# Variants of a nanobody against a UVR domain-containing protein

The target is a UVR domain-containing protein from Araneoidea.

Target sequence: MFVSLKENMDVTPLKTQRKSLRTSITLSAKVIEEELMKEVPHVDELSILKRQISDKFSRLEKCQRGISNIILKEETDELAYEEDFMKAEIYRDRFSELCAKKKDYL

Starting nanobody, numbered sequentially along the chain: DVQLVESGGGLVQPGGSLRLSCVASGFSISDYTTGWVRQAPGKGLEWVSEISRSGRTEYADSVKGRFAISRDNAKNTLYLQMNRLKPEDTAVYYCARGEEGDDDFSYAGQGTQVTVSS

Folding the sequences together gives this model.
């Protein structure tokens, strides 16, 4: 007997959260880069942004795991999973680069 | 070079309607997924709606049935029709665009304030 996954497999709230987190991280990274261009960066503001980005990325990873699990259970198209996974890897690489580039401030 | 300029925000009573506009420049809106995100006071950024290159629309559950996204490719303009507005819709609304071939947003405008209050 199949368990009804339709009642628990709505991916839309998770995709909403993922888009919100990705956008917020991107905008926060731009603010950090602009502040670092200043002669005297505001250190307290950078510290808050670093904390916020790290928290957002943790939440993004949790969101991504939930989405991946739903795709694997519902989707008969293995290419949909692979495409979503590869995009998530691009974001992981971008975040790692951000951290490495400005490690002293982040 | 990429610019997104939002307008149409304002003060409206609960149950009212507003139409937001977003004029894009530096790219054609028909070539990218574009949409709307919002930030309520003291809260994080929330995705609201998007329209794909092919014209397919999607909505957050909290606005589905009340909001309608559309675009006019000739004017390079994106719209958000907001009906049956609630106090929880109060936010700065940002027009947003993804990267080429990307369905998430990485550009946003400066935003337009929407306030729903009696």
């Amino acid at each position: 007997m199949f368990v009804s996954l339709k009642e628990n497999m709505d991916v839309t709230p998770l995709k909403t959260q993922r888009k919100s987190l990705r956008t917020s991280i991107t905008l926060s990274a731009k603010v950090i880069e602009e502040e670092l261009m200043k002669e005297v960066p505001h250190v307290d503001e950078l510290s808050i942004l670093k904390r916020q980005i790290s928290d957002k990325f943790s939440r993004l990873e949790k969101c991504q795991r939930g989405i991946s699990n739903i795709i694997l259970k519902e989707e008969t198209d293995e290419l949909a999973y692979e495409e979503d996974f590869m995009k998530a890897e691009i974001y992981r690489d971008r975040f790692s680069e951000l951290c490495a580039k400005k490690k002293d401030y982040l | 070079d990429v610019q997104l300029v939002e307008s149409g925000g304002g003060l409206v009573q609960p149950g009212g309607s507003l139409r937001l506009s977003c004029v894009a420049s530096g790219f054609s809106i028909s070539d990218y997924t574009t949409g709307w995100v919002r930030q309520a006071p003291g809260k994080g950024l929330e995705w609201v709606s998007e329209i794909s290159r092919s014209g397919r629309t999607e909505y957050a559950d909290s606005v589905k049935g009340r909001f309608a996204i559309s675009r006019d490719n000739a004017k390079n303009t994106l719209y958000l029709q907001m009906n049956r507005l609630k106090p929880e819709d109060t936010a700065v609304y940002y027009c947003a665009r993804g990267e080429e071939g990307d369905d998430d947003f990485s550009y946003a405008g400066q935003g337009t304030q929407v306030t729903v209050s009696s």

All structures and changes in binding described here are computed predictions, not measurements.

## Y59F/D103E/S106G

In the starting binder, Y59 has no stable target contact, D103 grazes target K19 and K87, and S106 grazes target T26. Relative to the starting sequence, Y59F/D103E/S106G greatly strengthens the predicted association.

F59 still makes no stable contact, E103 packs against target R22 and K87, and G106 forms a backbone hydrogen bond to target K30, which also gains a salt bridge from binder E99. Binder D102 and D104 lose their salt bridges to target K87 and R22, respectively. The loop may fit better overall, but no single change can be credited. This variant becomes the parent sequence.

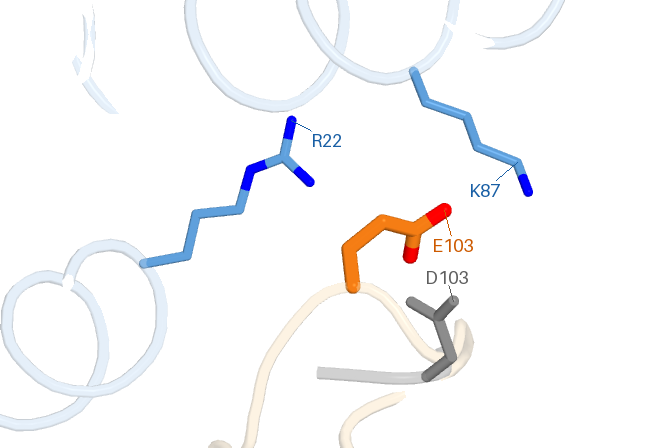
D103E near target R22 and K87 (blue), with the old side chain in gray, the new one in orange and the old binder overlaid on the new pose. In every panel, a dashed line is a polar contact in that particular model; some don't hold up in repeat predictions, and the text doesn't count them.

## E50Q/D104G/F105I

Binder E50 forms a salt bridge with target K19, and F105 meets target T23 through packing and a backbone hydrogen bond. Binder D104 packs against target R22 and Y91, hydrogen-bonds to T26 and pairs with R94. The variant's predicted binding is far weaker than that of the parent sequence. No reliable pose emerges, plausibly because two acids and an aromatic ring are removed together.

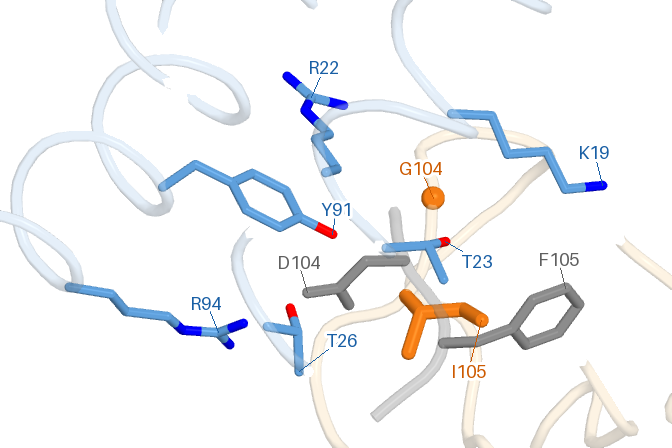
F105I and D104G near target R22, T23, Y91 and R94.

## E50Q/D104R/Y107Q

Binder E50 and D104 pair with target K19 and R94, respectively, while Y107 only brushes target L27 and K30. The variant should bind far less tightly than the parent sequence. Its placement is uncertain, though an arginine facing target R22 and R94 could be repelled.

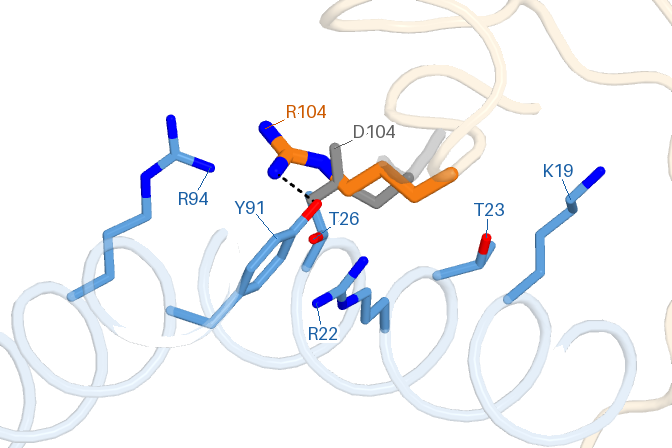
D104R near target R22, T26, Y91 and R94.

## D102N/G106L/Y107T

Binder D102 and G106 make backbone hydrogen bonds to target K19 and K30, respectively, and Y107 makes only light contact. In this variant, the binder's predicted hold on the target is much weaker. The complex cannot be modelled with confidence. Leucine may crowd position 106, although its effect is not isolated.

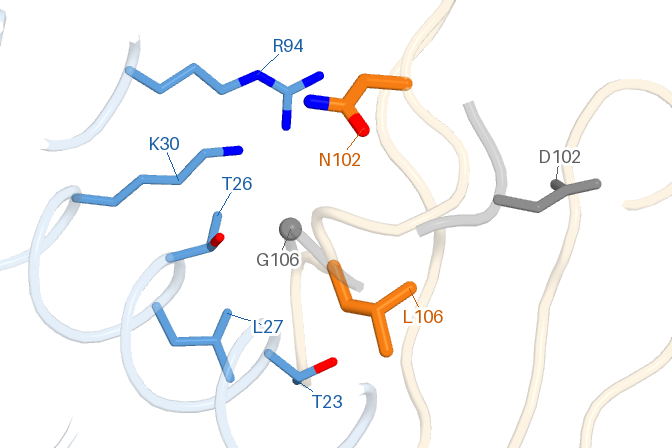
G106L and D102N, overlaid on the earlier pose, near target T26, L27, K30 and R94.

## D104N

Binder D104 contacts target R22, T26, Y91 and R94. With asparagine there, the binder is predicted to perform about like the parent sequence, which is retained.

N104 only grazes target R22 and Y91, but binder D102 takes over the salt bridge to target R94. A neighboring acid may therefore compensate for the lost charge.

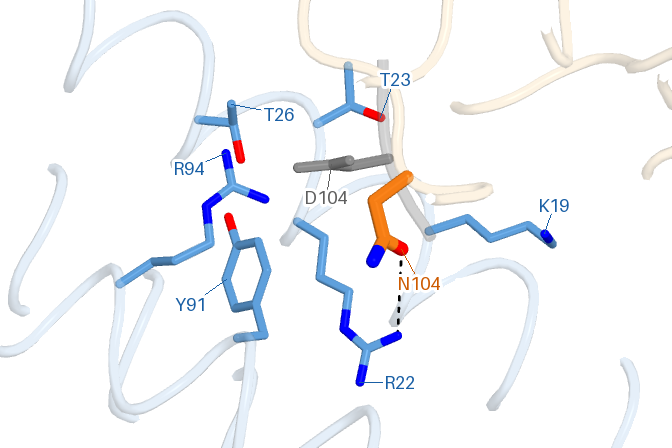
D104N near target R22, T26, Y91 and R94.

## E103D/F105Q/Y107M

Binder E103 rests against target R22 and K87, F105 sits on target T23, and Y107 skims target L27 and K30. Relative to the parent sequence, these changes greatly weaken the modelled association. Without a dependable pose, loss of the phenylalanine's packing is only a possible explanation.

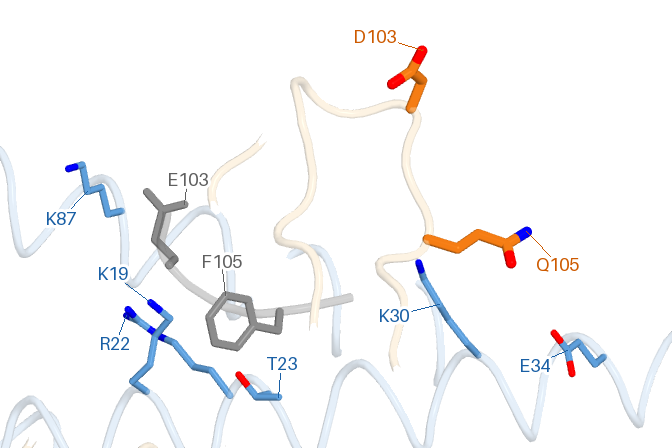
F105Q and E103D, overlaid on the earlier pose, near target R22, T23 and K87.

## E99Y/F105T/Y107I

Binder E99 forms a salt bridge with target K30, which Y107 touches lightly, and F105 contacts target T23. Binding of this variant is predicted to be much weaker than that of the parent sequence. No clear binding arrangement is found, perhaps because a charge pair and aromatic packing are both removed.

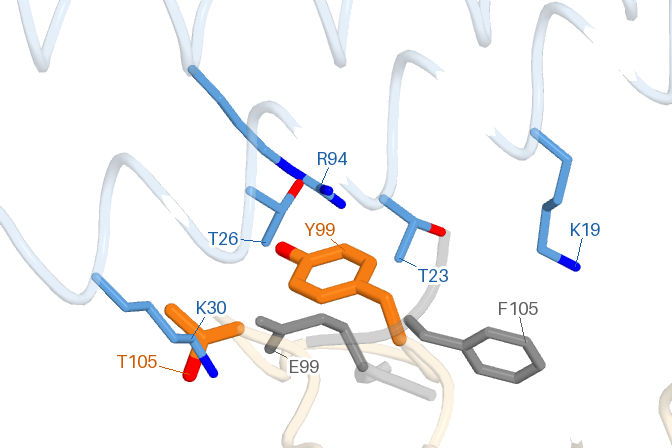
E99Y and F105T, overlaid on the earlier pose, near target T23, T26 and K30.

## D102S

Binder D102 makes a backbone hydrogen bond to target K19. The D102S variant should bind more tightly than the parent sequence.

S102 hydrogen-bonds to target R94, and new salt bridges join binder E58 to target K19 and binder D104 to target R22, although D104 loses its hydrogen bond to target T26. A small neutral residue in this acidic loop may let the remaining acids pair more favorably. D102S is carried forward.

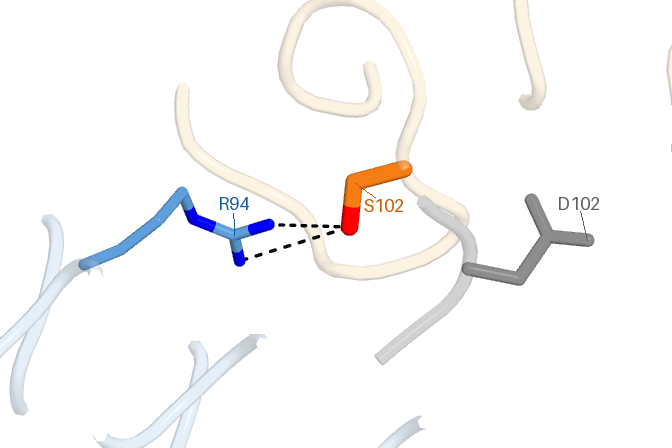
D102S beside target R94, with the old binder overlaid on the new pose.

## G106S

Binder G106 makes a backbone hydrogen bond to target K30. In the G106S variant, the computed hold on the target is weaker.

Serine keeps that bond, and binder D104 gains contact with target Y91, but the salt bridges from binder E58 to target K19 and from binder E99 to target K30 disappear. The cost seems indirect and may depend on the surrounding sequence.

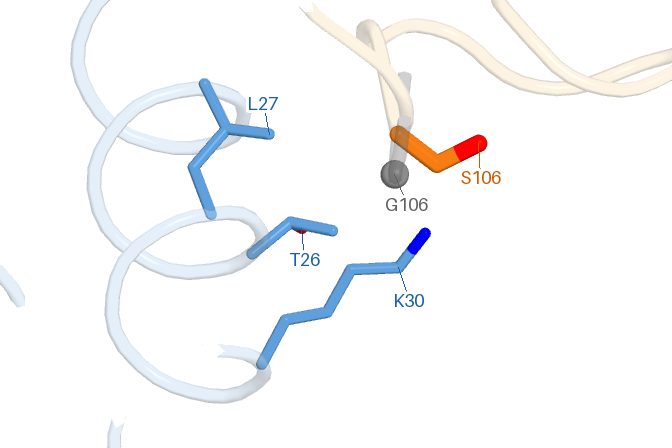
G106S near target T26, L27 and K30.

## E103D

In the current parent sequence, E103 forms a salt bridge with target K87. With E103D, the binder is predicted to underperform the parent sequence. Aspartate keeps the charge but scarcely reaches K87, suggesting that it is too short for that partner in this loop arrangement.

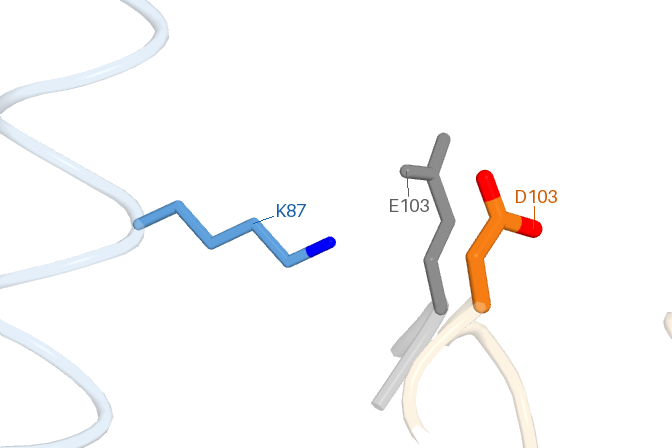
E103D beside target K87.

## D104Y/F105I/Y107H

Binder D104 now pairs with target R22 and R94, F105 lies against target T23, and Y107 brushes target L27 and K30. Relative to the parent sequence, the changes sharply weaken the predicted association. The pose is unresolved, but tyrosine cannot form the aspartate's salt bridges, and isoleucine may replace the ring poorly.

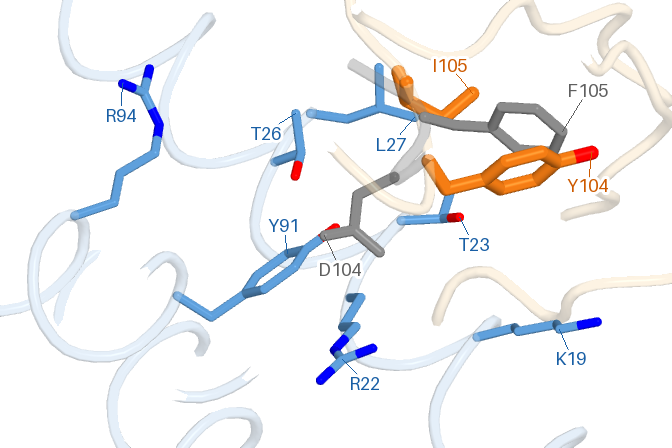
D104Y and F105I near target R22, T23, Y91 and R94.

## D104E/G106P/Y107V

Binder D104 bridges target R22 and R94, G106 hydrogen-bonds to target K30, and Y107 makes marginal contact. This variant's modelled binding is far weaker than that of the parent sequence.

E104 still pairs with target R94 and P106 keeps the backbone bond, but the pose shifts. Binder E58 and E99 lose their salt bridges, and F105 loses its packing against target T23. Binder E103 gains target R18 and R22 as partners but approaches the like-charged target D84. A longer acid and a rigid proline may together distort the loop.

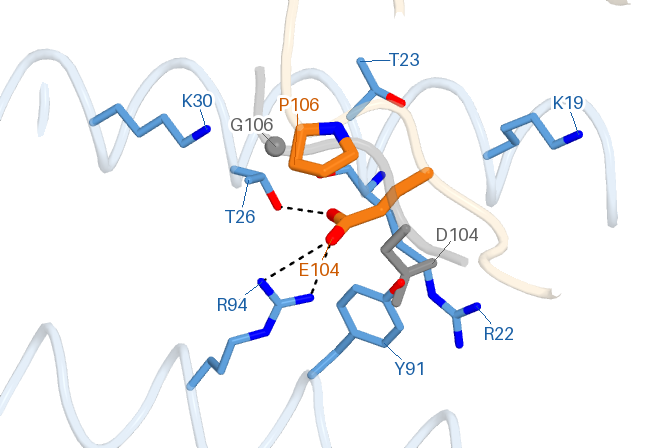
D104E and G106P near target R22, T26, K30, Y91 and R94.

## E50L/D104L/Y107H

Binder E50 pairs with target K19 and D104 with target R22 and R94, while Y107 grazes target L27 and K30. The variant should bind much less tightly than the parent sequence.

L50 has no stable contact, L104 packs against target R22 and Y91, and H107 remains peripheral. The likely cost is the loss of salt bridges, which nonpolar side chains cannot supply.

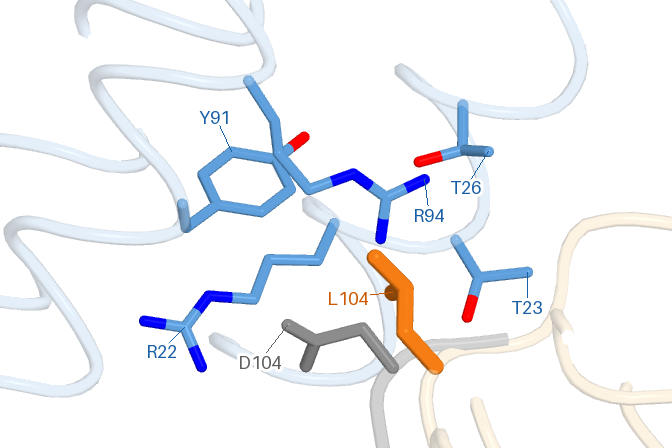
D104L near target R22, Y91 and R94.

## F59Y/D104L/F105L

Binder F59 has no lasting target contact, whereas D104 pairs with target R22 and R94 and F105 rests on target T23. In this variant, the expected hold on the target is far weaker. No trustworthy pose is obtained, and the two loop changes are the likelier cause because they replace contacting residues.

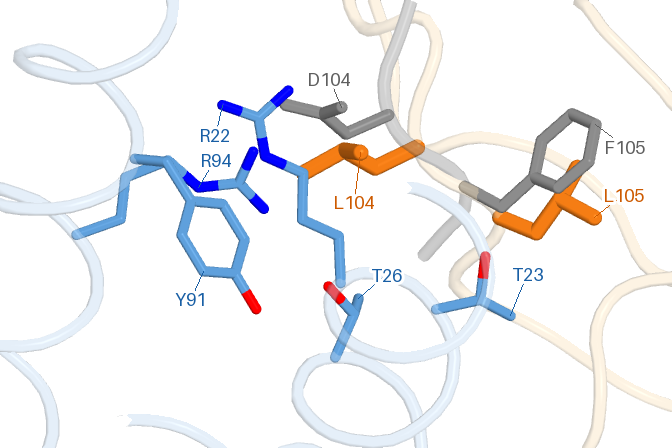
F105L and D104L near target R22, T23, Y91 and R94.

## D104G/G106L/Y107R

Binder D104 engages target R22 and R94, while G106 bonds to target K30 and Y107 lightly touches it. With these changes, the binder is predicted to fall far short of the parent sequence. Its position is uncertain, but removing an acid and adding arginine probably suits this basic surface poorly, and leucine may add crowding.

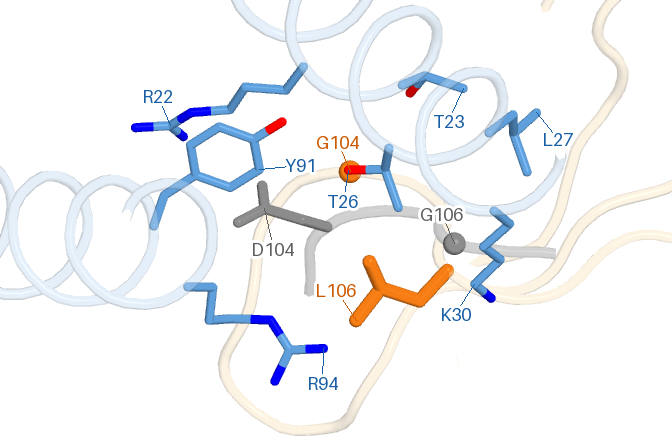
G106L and D104G near target R22, T26, K30 and R94.

## T33Y/E103D/G106S

Binder T33 has no stable target contact, E103 pairs with target K87, and G106 makes a backbone hydrogen bond to target K30. Relative to the parent sequence, T33Y/E103D/G106S strengthens the predicted association.

D103 now forms salt bridges with target R18, K19 and R22 and a backbone hydrogen bond to target Y91. S106 keeps the bond to target K30, and binder G101 gains a backbone bond to target K87. These gains appear to outweigh the lost salt bridges from binder E58 and E99, and from D104 to target R22.

E103D and G106S are each unfavorable alone, so context matters. Y33 makes no stable target contact and might influence the loop indirectly, but the contacts do not establish its role. All three changes are carried forward.

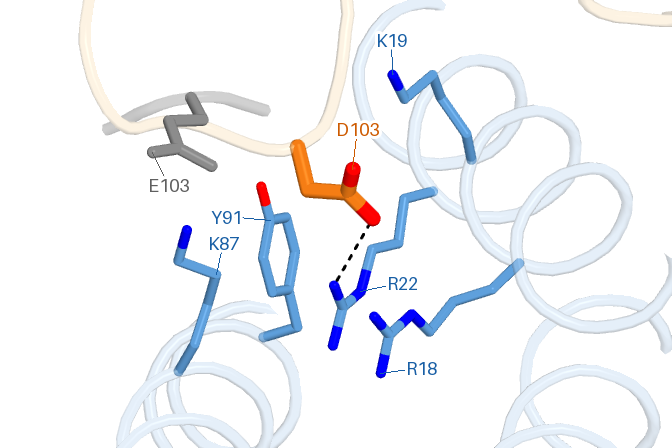
E103D among target R18, K19, R22, K87 and Y91.

## Y107E

Binder Y107 now packs against target K30. Predicted binding of the Y107E variant is roughly on par with that of the parent sequence, which is retained. E107 forms a salt bridge with the same lysine, apparently an even exchange for the packing.

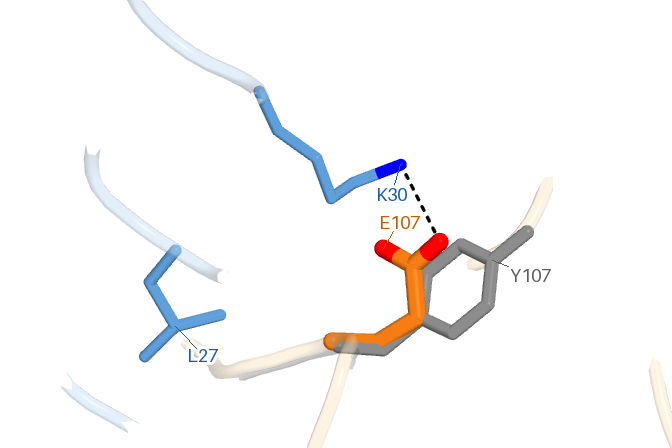
Y107E near target L27 and K30.

## Y33S/E58D/D104L

Binder Y33 lacks a stable target contact, E58 grazes target K19, and D104 engages target R22, T23, T26, Y91 and R94. The variant should bind far less tightly than the parent sequence.

Neither S33 nor D58 makes a stable contact. L104 packs against target R22 and Y91 without the aspartate's hydrogen bonds or salt bridge, and binder D103 loses its pairing with target R18. Erosion of this polar network is the likely cause, though the changes are not separated.

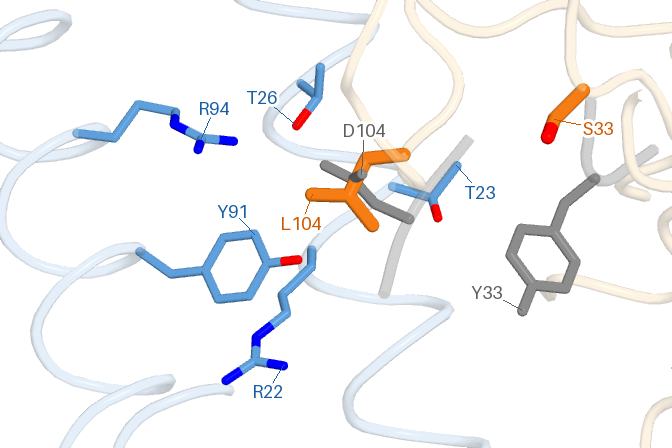
D104L and Y33S, with target R22, T26, Y91 and R94.

## Final sequence: T33Y/Y59F/D102S

The best design is the T33Y/E103D/G106S variant, which has a confidently modelled interface and is predicted to bind far better than the start. Positions 103 and 106 return to their starting residues, leaving T33Y/Y59F/D102S as the net change.

Final sequence: DVQLVESGGGLVQPGGSLRLSCVASGFSISDYYTGWVRQAPGKGLEWVSEISRSGRTEFADSVKGRFAISRDNAKNTLYLQMNRLKPEDTAVYYCARGEEGSDDFSYAGQGTQVTVSS

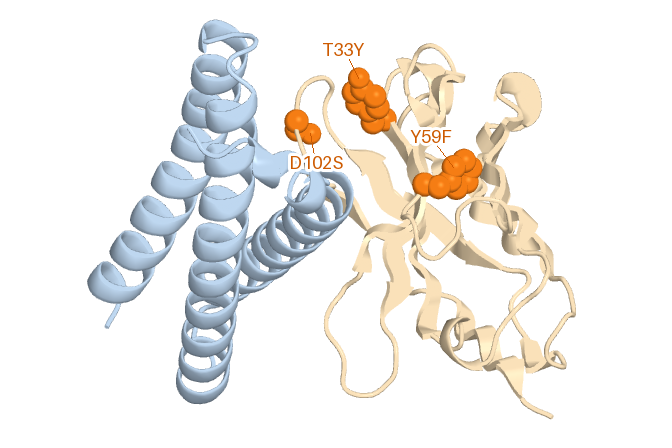
The final complex, with the target in pale blue, the binder in pale orange and the side chains changed by T33Y/Y59F/D102S as orange spheres.

The predictions favor well-placed acids against this basic, largely helical site: binder E50 facing target K19, D103 facing target R18, K19 and R22, and D104 facing target T26, Y91 and R94. Placement appears to matter more than total charge, since serine is preferred to aspartate at 102, and asparagine is tolerated at 104 when D102 is present.

For packing, the predictions favor keeping binder F105 against target T23, although it is only ever replaced alongside other changes. Binder L45, W47 and A108, which are never varied, add packing along the target helix from T16 to L27. Binder position 106 suits glycine or, depending on context, serine, and 107 accepts tyrosine or glutamate beside target K30. Binder Y33 and F59 accompany predicted gains without stable contacts of their own.

The predictions disfavor combinations that remove the acid at binder position 50, replace F105, put leucine or proline at 106, or place glycine or a hydrophobic or basic side chain at 104.